The target is an archaeal 16S rRNA aminocarboxypropyltransferase.

Target sequence: MECHVRYEGDDDPEKCTARKLARFDLVALHNSARETPSGIVLDPHAEQALSPADRRDADNRVVALDCSWETADAERFSLRGPHRALPFLVAANPVNYGTPFQLTTAEALAGACCVLGERDVAETLLSKFRWGHTFLELNDEPLRRYAACADSAEVVAVQSEYLADAD

Starting binder sequence: RFRRRRRRWELVGVRPVPADPNSDAVVSQAMLRNPELGTPQTLFLPGNEPEAARLARRFLRRFLNR

Modelled complex:
């Protein structure tokens, strides 16, 4: 699985997990939608949740967005490939620890790789962060269950169990 | 000095997910936003729009705006 990031430049380099992954040659950074190769685009406004069924249409690529929402929205149709939203996952990064959906780029790519059956890639990405293993521990059960789903509807059904247990 | 305080997440809208001919599941997409965080989030929920809106508001209260 190749990991790619549509990257706009960062006002806070300490917090940019995409740049760290790129220094280790684990992701490719792209400065424009046009330069970004086709793949599964992780888009929080997508009309379909990511599922294992998406492996069939992937060019073996996952594309994360590390840019302002305005830029992502403006470029939505220029980012080639199917757009998918991640299911419910809990952040392990120090800034948003324990918060639903507030994932770093590294966590988003790792979660997507797990859902697509590429857990070894997710482990490699996360190994570059001291908190990285915690992401897989916090989300171990839902990630394994998402990866066992046949399609997006099954992923949503699994997700709903975790939303119902919110206390 | 910062306190641990809930942030105000808002339900912006709910729309149906297109039917899958191979599934009888009815799914809706709720759009969530926190003005302080900038990035909107989506949440897929079982049911039609009114059902999903109710679940989304419960999720906001119990998870994000607690």
């Amino acid at each position: 699985m190749e990991c790619h990031v549509r990257y706009e430049g960062d006002d806070d380099p300490e917090k940019c997990t995409a740049r760290k992954l790129a220094r280790f040659d684990l992701v490719a950074l792209h400065n424009s939608a046009r330069e970004t190769p086709s793949g599964i685009v992780l888009d929080p406004h997508a009309e379909q949740a990511l599922s294992p069924a998406d492996r069939r249409d992937a060019d073996n690529r996952v594309v994360a967005l590390d840019c302002s929402w305005e830029t992502a929205d403006a470029e939505r149709f220029s980012l080639r490939g199917p757009h998918r939203a991640l299911p419910f996952l809990v952040a392990a990064n120090p800034v948003n620890y324990g918060t639903p959906f507030q994932l770093t780029t590294a966590e988003a790519l790792a979660g997507a790789c797990c859902v697509l059956g590429e857990r070894d890639v997710a482990e490699t990405l996360l190994s570059k962060f001291r908190w990285g293993h915690t992401f897989l521990e916090l989300n171990d059960e839902p990630l394994r269950r998402y990866a066992a789903c046949a399609d997006s509807a099954e992923v949503v059904a699994v997700q709903s169990e975790y939303l119902a247990d919110a206390d | 000095r910062f306190r641990r305080r809930r942030r105000r997440w808002e339900l912006v809208g709910v729309r149906p997910v297109p039917a899958d001919p191979n599934s009888d599941a009815v799914v809706s997409q709720a759009m969530l936003r926190n003005p302080e965080l900038g990035t909107p989030q989506t949440l897929f929920l079982p049911g039609n729009e009114p059902e999903a809106a109710r679940l989304a508001r419960r999720f906001l209260r119990r998870f994000l705006n607690r």

All structures and effects described here are model predictions, and none has been checked by experiment.

## Candidate 1: Ala25

The edit p.Ala25Trp changes a binder loop residue that only grazes target Ala153. The candidate is expected to be a weaker binder than the starting design, which remains the baseline. It has no reliable bound pose, perhaps because an indole ring is too bulky this close to the target helix.

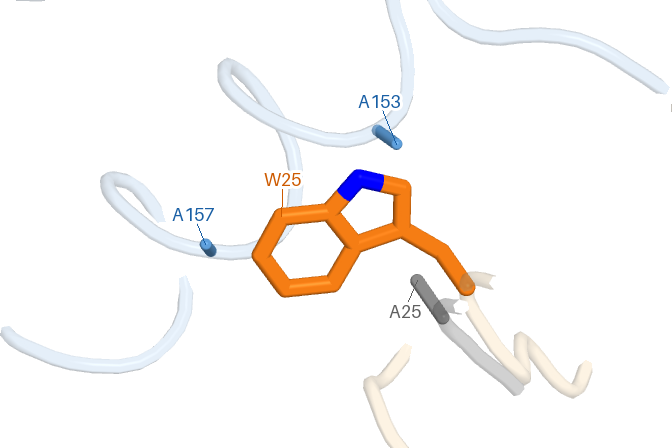
The p.Ala25Trp edit near target Ala153 and Ala157, with the old side chain gray, the new one orange and target residues blue. Here and below, any dashes link polar atoms that lie close in one sampled model; the description keeps to bonds found in a majority of the models.

## Candidate 2: Phe44

Phe44, on the binder's third strand, lies against target Glu47, Gln48, Ala49, Ala85 and Val156, and its backbone hydrogen-bonds to target Gln159. With p.Phe44Tyr, a weaker binder is expected, and the baseline stays. The complex becomes uncertain, suggesting that this enclosed site lacks room or a polar partner for the added hydroxyl.

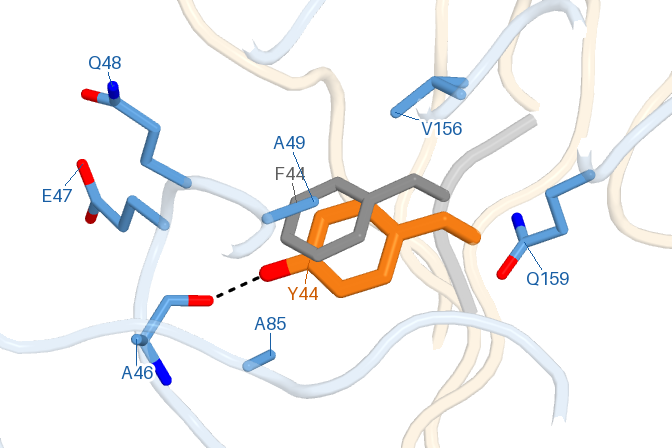
The p.Phe44Tyr edit among target Glu47, Gln48, Ala49, Ala85, Val156 and Gln159.

## Candidate 3: Val27, Leu43 and Phe44

This candidate combines p.Val27Phe, p.Leu43Tyr and p.Phe44Met. In the baseline, Val27 touches target Val156, Leu43 meets target Phe101 and Leu163, and Phe44 fills the site just described. The result is expected to be a weaker binder and is dropped. No dependable pose emerges. Reshaping these hydrophobic contacts together may spoil the fit, but no single edit can be blamed.

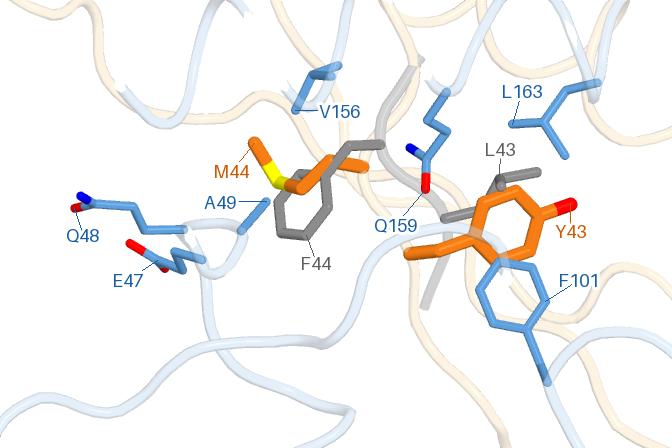
The p.Phe44Met and p.Leu43Tyr edits with target Glu47, Gln48, Ala49, Phe101, Val156, Gln159 and Leu163.

## Candidate 4: Arg15, Val17 and Gln41

The edits are p.Arg15Asn, p.Val17His and p.Gln41Thr. Binder Arg15 forms a salt bridge with target Glu47 and a hydrogen bond to the target's His45 backbone. Binder Val17 brushes Glu47, and Gln41 rests on target Phe101. Expected to be a weaker binder, this candidate is set aside. Its placement is unresolved. Removing the charge that pairs with Glu47 is a plausible cause, though untested alone.

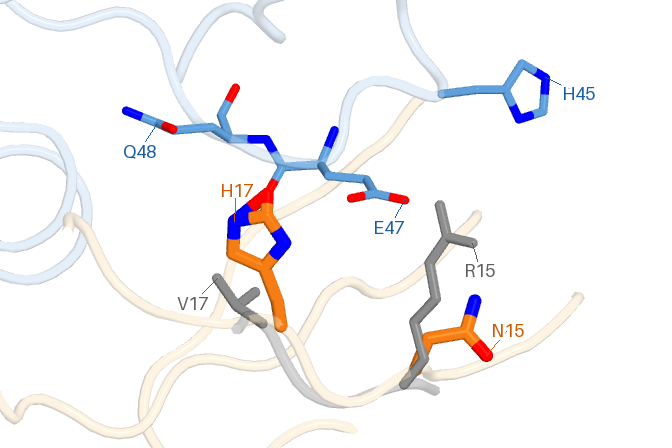
The p.Val17His and p.Arg15Asn edits beside target His45, Glu47 and Gln48.

## Candidate 5: Val27

On the binder's second strand, p.Val27Trp replaces the side chain that contacts target Val156. The expectation is a weaker binder, so valine stays. The model cannot place the candidate with confidence. As with the earlier phenylalanine, a large ring may crowd the target helix.

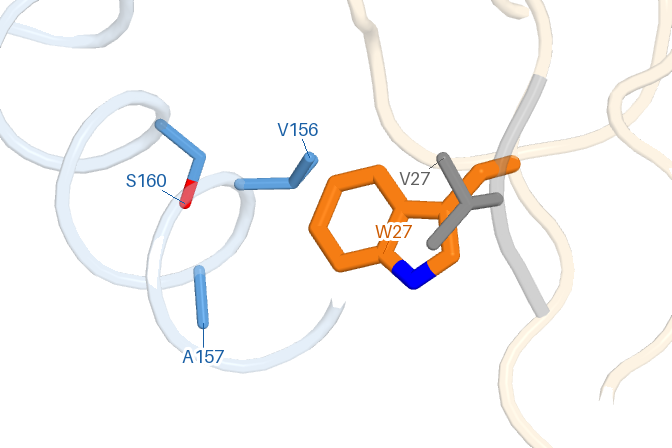
The p.Val27Trp edit facing target Val156, Ala157 and Ser160.

## Candidate 6: Leu43

The edit p.Leu43Ile alters the binder's third strand where it meets target Phe101 and Leu163. This candidate is expected to be a stronger binder and becomes the baseline.

Ile43 keeps only the Phe101 contact, and packing is also lost between binder Met31 and target His45, binder Thr42 and target Pro44, and binder Leu64 and target Pro100. The contacts therefore do not explain the gain. Isoleucine's β-branched side chain may steady the strand while keeping it hydrophobic.

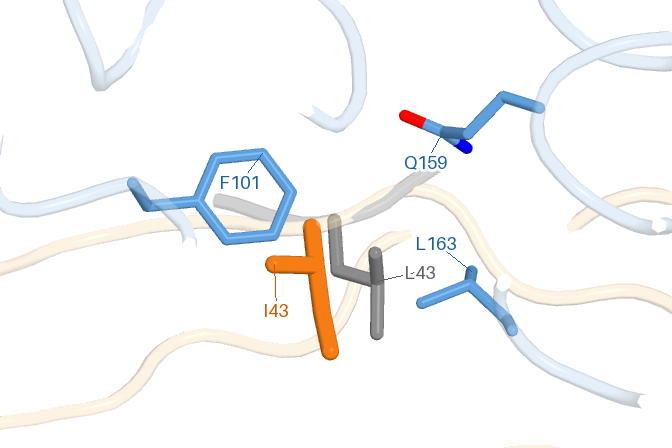
The p.Leu43Ile edit near target Phe101, Gln159 and Leu163.

## Candidate 7: Arg62

Arg62, on the binder's helix, hydrogen-bonds to the backbone of target Asp167. Shortening it with p.Arg62Ala is expected to give a weaker binder, and the edit is not kept. Ala62 touches target Ala166, while binder Pro40 loses contact with target Trp69. The likely cost is the hydrogen bond, which a methyl group cannot supply.

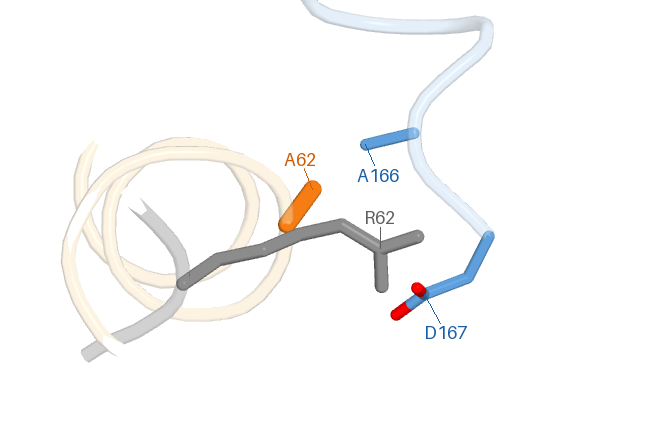
The p.Arg62Ala edit beside target Ala166 and Asp167.

## Candidate 8: Ser23

The edit p.Ser23Ala removes a hydroxyl from a binder loop residue that skims target Ala153. The candidate is expected to be about as strong a binder as the baseline, which stands. Ala23 is equally peripheral, and binder Met31 regains contact with target His45. The hydroxyl appears to contribute little.

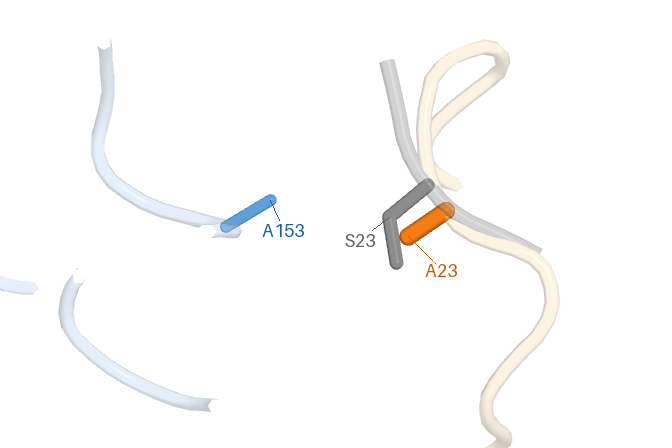
The p.Ser23Ala edit near target Ala153.

## Candidate 9: Gly38, Thr42 and Arg58

Here p.Gly38Trp, p.Thr42Leu and p.Arg58Lys come together. Binder Gly38 and Arg58 lightly touch target Trp69 and Asp167, respectively. Binder Thr42 hydrogen-bonds to the backbone of target Pro44 and leans on target His45. A much weaker binder is expected, and the baseline is unchanged. No credible pose is found. Leucine lacks threonine's hydrogen-bonding hydroxyl and tryptophan adds considerable bulk, but their effects cannot be separated.

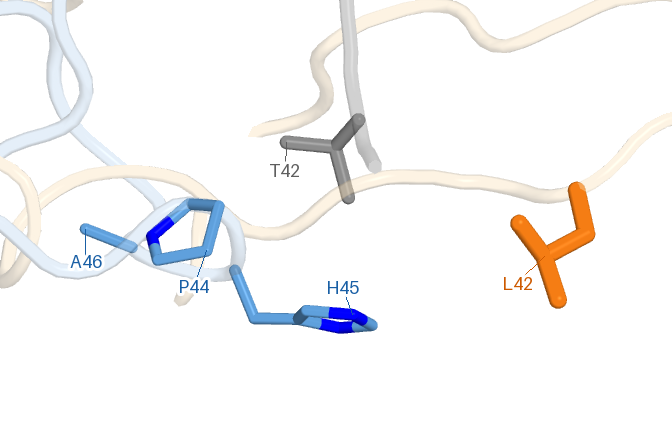
The p.Thr42Leu edit, laid onto the baseline's pose, with target Pro44, His45 and Ala46.

## Candidate 10: Arg15, Val27 and Pro40

This set comprises p.Arg15Glu, p.Val27Lys and p.Pro40Leu. Binder Arg15 pairs with target Glu47, Val27 sits on target Val156, and Pro40 contacts target His45 and Trp69. The candidate is expected to be a far weaker binder and is discarded. Its binding mode is uncertain. Glutamate could repel Glu47, and lysine brings charge to a hydrophobic contact, although neither effect is isolated.

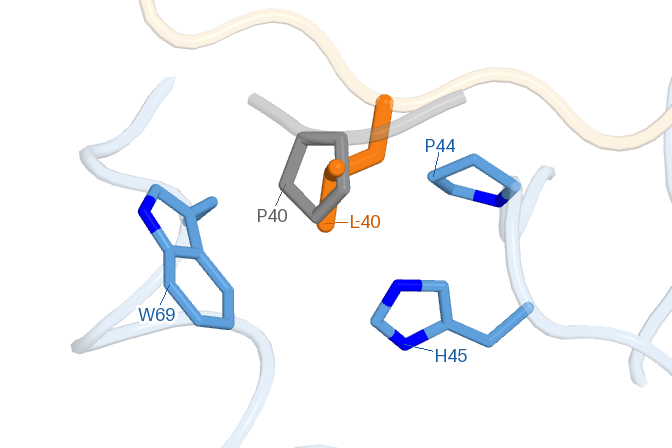
The p.Pro40Leu edit beside target Pro44, His45 and Trp69.

## Candidate 11: Gly38, Phe63 and Arg66

The edits are p.Gly38Asn, p.Phe63Trp and p.Arg66Met. Phe63, on the binder's helix, contacts target Pro100, while binder Gly38 and Arg66 graze target Trp69 and Gly98, respectively. Neither a stronger nor a weaker binder is expected, so the baseline holds.

Trp63 reaches target Phe88 as well as Pro100, Asn38 brushes target Trp69 and Glu70, and Met66 has no lasting contact. Binder Gln41 gains a hydrogen bond to target Gln102, and binder Pro18 packs against target Glu47 as Arg15 stops doing so. These positions may be tolerant, or the effects may cancel.

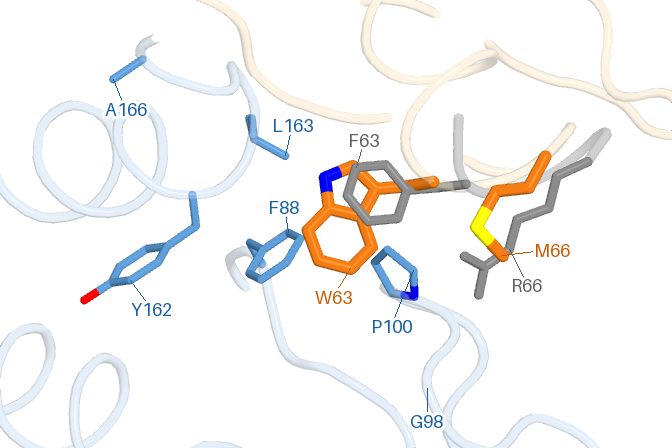
The p.Phe63Trp and p.Arg66Met edits with target Phe88, Gly98, Pro100, Tyr162, Leu163 and Ala166.

## Candidate 12: Met31, Ile43 and Arg62

This candidate carries p.Met31Gln, p.Ile43His and p.Arg62Tyr. In the baseline, Met31 has no persistent target contact, Ile43 lies on target Phe101, and Arg62 bonds to the backbone of target Asp167. The combination is expected to be a much weaker binder and goes no further. The model settles on no convincing complex. A polar ring beside Phe101 and the loss of Arg62 could both contribute.

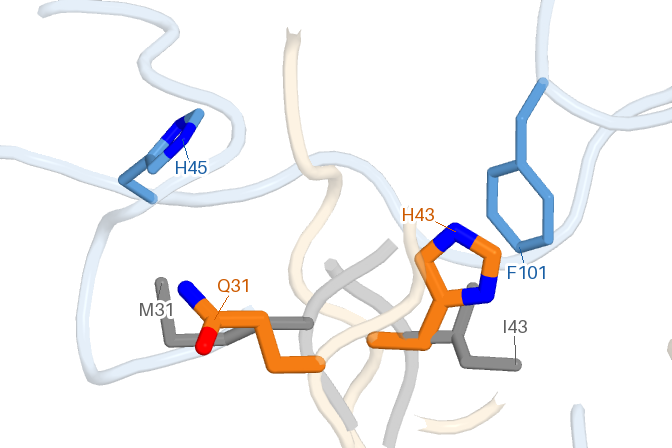
The p.Ile43His and p.Met31Gln edits near target His45 and Phe101.

## Candidate 13: Leu45

Toward the end of the binder's third strand, p.Leu45Tyr replaces a side chain resting on target Leu163. A much stronger binder is expected, and this becomes the baseline.

Tyr45 keeps the Leu163 contact. Elsewhere, binder Val17 packs against target Glu47, and binder Ala19 gains packing and a backbone-to-backbone hydrogen bond with target Ala153. Binder Thr42 loses its packing on target His45. The tyrosine may seat the sheet differently, bringing the Ala19 loop against the target helix.

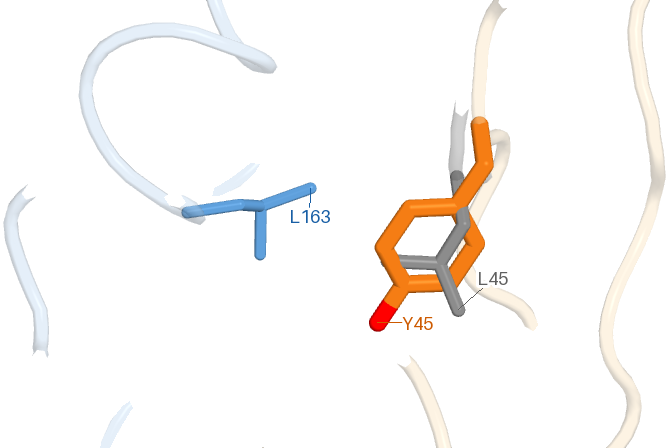
The p.Leu45Tyr edit against target Leu163.

## Candidate 14: Thr42

Binder Thr42 now hydrogen-bonds to the backbone of target Pro44 and touches target Ala85. With p.Thr42Ser, the candidate is expected to be a binder of similar strength, and threonine is retained.

Ser42 bonds to the backbones of target Pro44 and Ala46, and adds a main-chain bond to Pro44. Binder Ala19 trades its backbone bond with target Ala153 for one to Ser152, and binder Phe59 reaches target Phe88. Binder Val17 and Pro40 lose contact with target Glu47 and Pro44, respectively. Gains and losses seem to balance in this baseline.

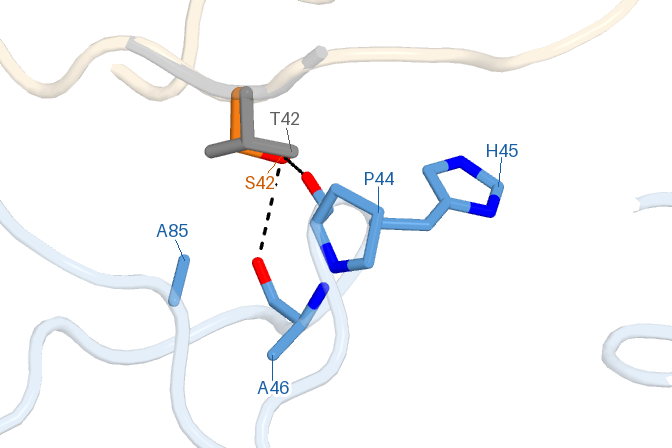
The p.Thr42Ser edit with target Pro44, His45, Ala46 and Ala85.

## Candidate 15: Thr39, Pro40 and Leu55

The edits p.Thr39Glu and p.Pro40Tyr fall on the binder's third strand, and p.Leu55Arg on its helix. Thr39 grazes target Pro44 and Trp69, Pro40 contacts target Pro44, His45 and Trp69, and Leu55 has no stable partner. Together they are expected to make a stronger binder, and all are carried into the baseline.

Arg55 forms a salt bridge with target Asp167, Tyr40 lies against target His45 and Trp69, and Glu39 just reaches target Gln102. Binder Thr42 gains a main-chain bond to target Pro44, while binder Arg62 stops packing on Asp167. Charge pairing and aromatic packing are both plausible benefits, but the credit belongs to the set.

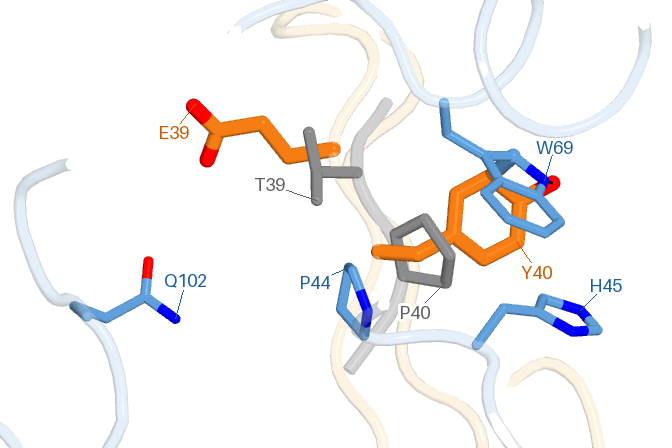
The p.Pro40Tyr and p.Thr39Glu edits near target Pro44, His45, Trp69 and Gln102.

## Candidate 16: Tyr45

The edit p.Tyr45Phe takes the hydroxyl off the binder ring that contacts target Leu163. The outcome is an expected weaker binder, so tyrosine stays.

Phe45 still touches Leu163, but packing disappears between binder Val17 and target Glu47 and between binder Phe63 and target Ala166. Binder Ala19 also loses its backbone bond to target Ala153. Since leucine and phenylalanine both trail tyrosine, the hydroxyl seems to matter, though no target contact explains why.

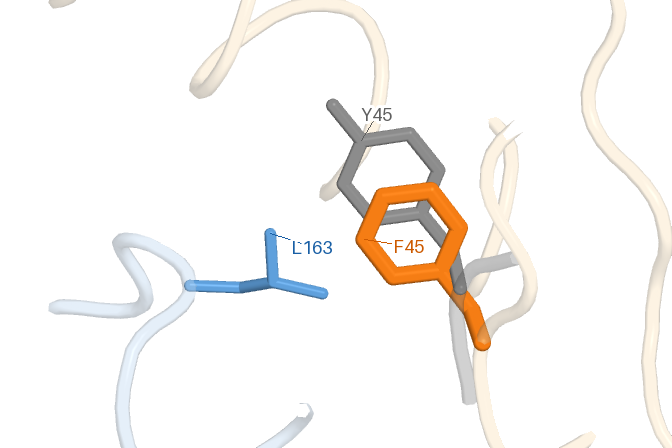
The p.Tyr45Phe edit against target Leu163.

## Candidate 17: Arg7, Gln41 and Arg62

This candidate joins p.Arg7Tyr, p.Gln41His and p.Arg62Trp. Binder Arg7 brushes target Asn96, Gln41 rests on target Phe101, and Arg62 hydrogen-bonds to the backbones of target Ala166 and Asp167. It is expected to be a weaker binder and is not adopted.

His41 keeps the Phe101 packing and adds a bond to that backbone, but Tyr7 and Trp62 find no steady partners. Binder Phe59 gains target Phe88 and Leu163. Binder Val27 and Leu64 lose target Val156 and Gln102, respectively, and Thr42 loses its main-chain bond to target Pro44. Given the alanine result, removing Arg62 probably contributes.

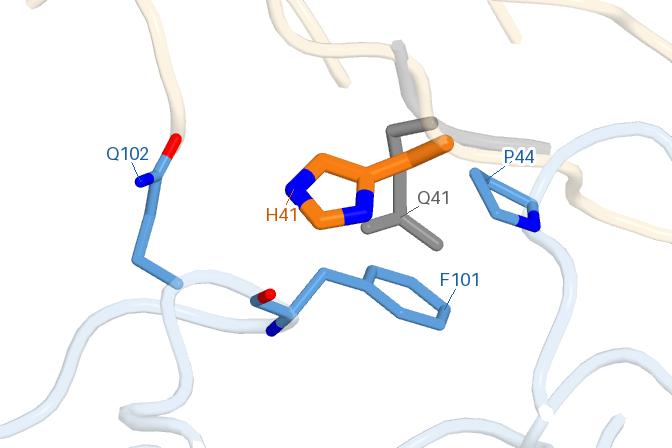
The p.Gln41His edit with target Pro44, Phe101 and Gln102.

## Candidate 18: Met31

On the binder's second strand, p.Met31Leu changes a residue that now touches target His45. The candidate is expected to be a comparable binder, leaving the baseline in place. Leu31 makes the same contact, so either hydrophobic side chain appears adequate.

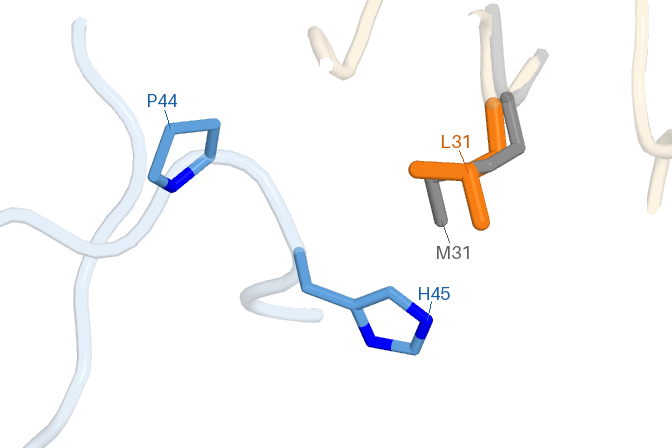
The p.Met31Leu edit beside target Pro44 and His45.

## Candidate 19: Thr42

The edit p.Thr42Ser returns in the current baseline, where Thr42 bonds to the backbone of target Pro44 through both main chain and side chain. This time a weaker binder is expected, and threonine stays.

Ser42 preserves that bonding, but binder Val17 again loses target Glu47. The bond to target Ala46 that serine gained earlier is absent, so there may be less to offset the loss. The same edit can evidently fare differently as its surroundings change.

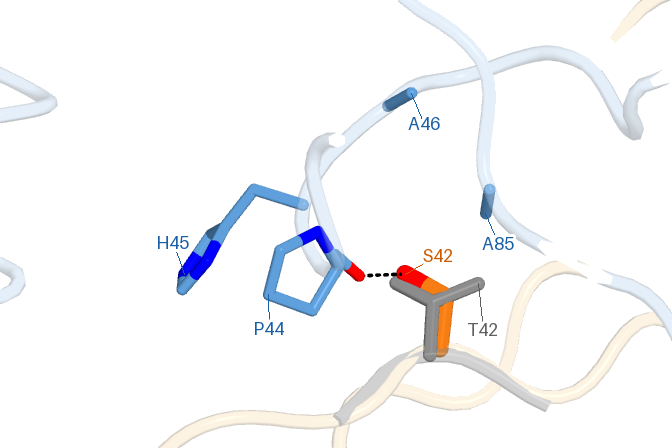
The p.Thr42Ser edit in the Tyr40 baseline, with target Pro44, His45, Ala46 and Ala85.

## What the predictions favor

The best design overall is candidate 15, carrying p.Thr39Glu, p.Pro40Tyr, p.Leu43Ile, p.Leu45Tyr and p.Leu55Arg. It is expected to be a much stronger binder than the starting design, and its interface is modelled with confidence.

Final binder sequence: RFRRRRRRWELVGVRPVPADPNSDAVVSQAMLRNPELGEYQTIFYPGNEPEAARRARRFLRRFLNR

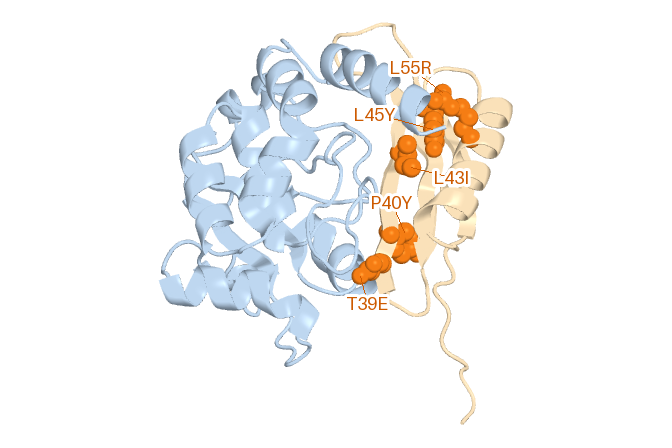
The final complex, with the target pale blue, the binder pale orange and side chains that differ from the start as orange spheres.

The binder's third strand carries the center of the interface. The predictions favor threonine at 42 to hydrogen-bond with the target's Pro44 backbone, isoleucine at 43 against target Phe101 and Leu163, phenylalanine at 44 between target Ala49, Ala85 and Val156, and tyrosine at 45 on Leu163. Binder Tyr40 covers target His45 and Trp69, though it is supported only as part of a set.

Around that strand, the predictions favor a compact hydrophobic residue at binder position 27 against target Val156, with the Ala19 loop close to target Ala153. Binder Phe59 and Phe63 supply aromatic packing around target Pro100. The acidic edges suit arginine: binder Arg15 pairs with target Glu47, Arg55 and Arg58 pair with target Asp167, and Arg62 bonds to the nearby backbone. Of these arginines, only Arg62 is probed by a single edit.

Binder positions 23 and 31 accept conservative changes. The predictions disfavor tryptophan at 25 or 27, adding a hydroxyl at 44, removing the one at 45, and giving up Arg62. On less direct evidence, they also argue against a polar ring at 43 or an acidic residue facing target Glu47.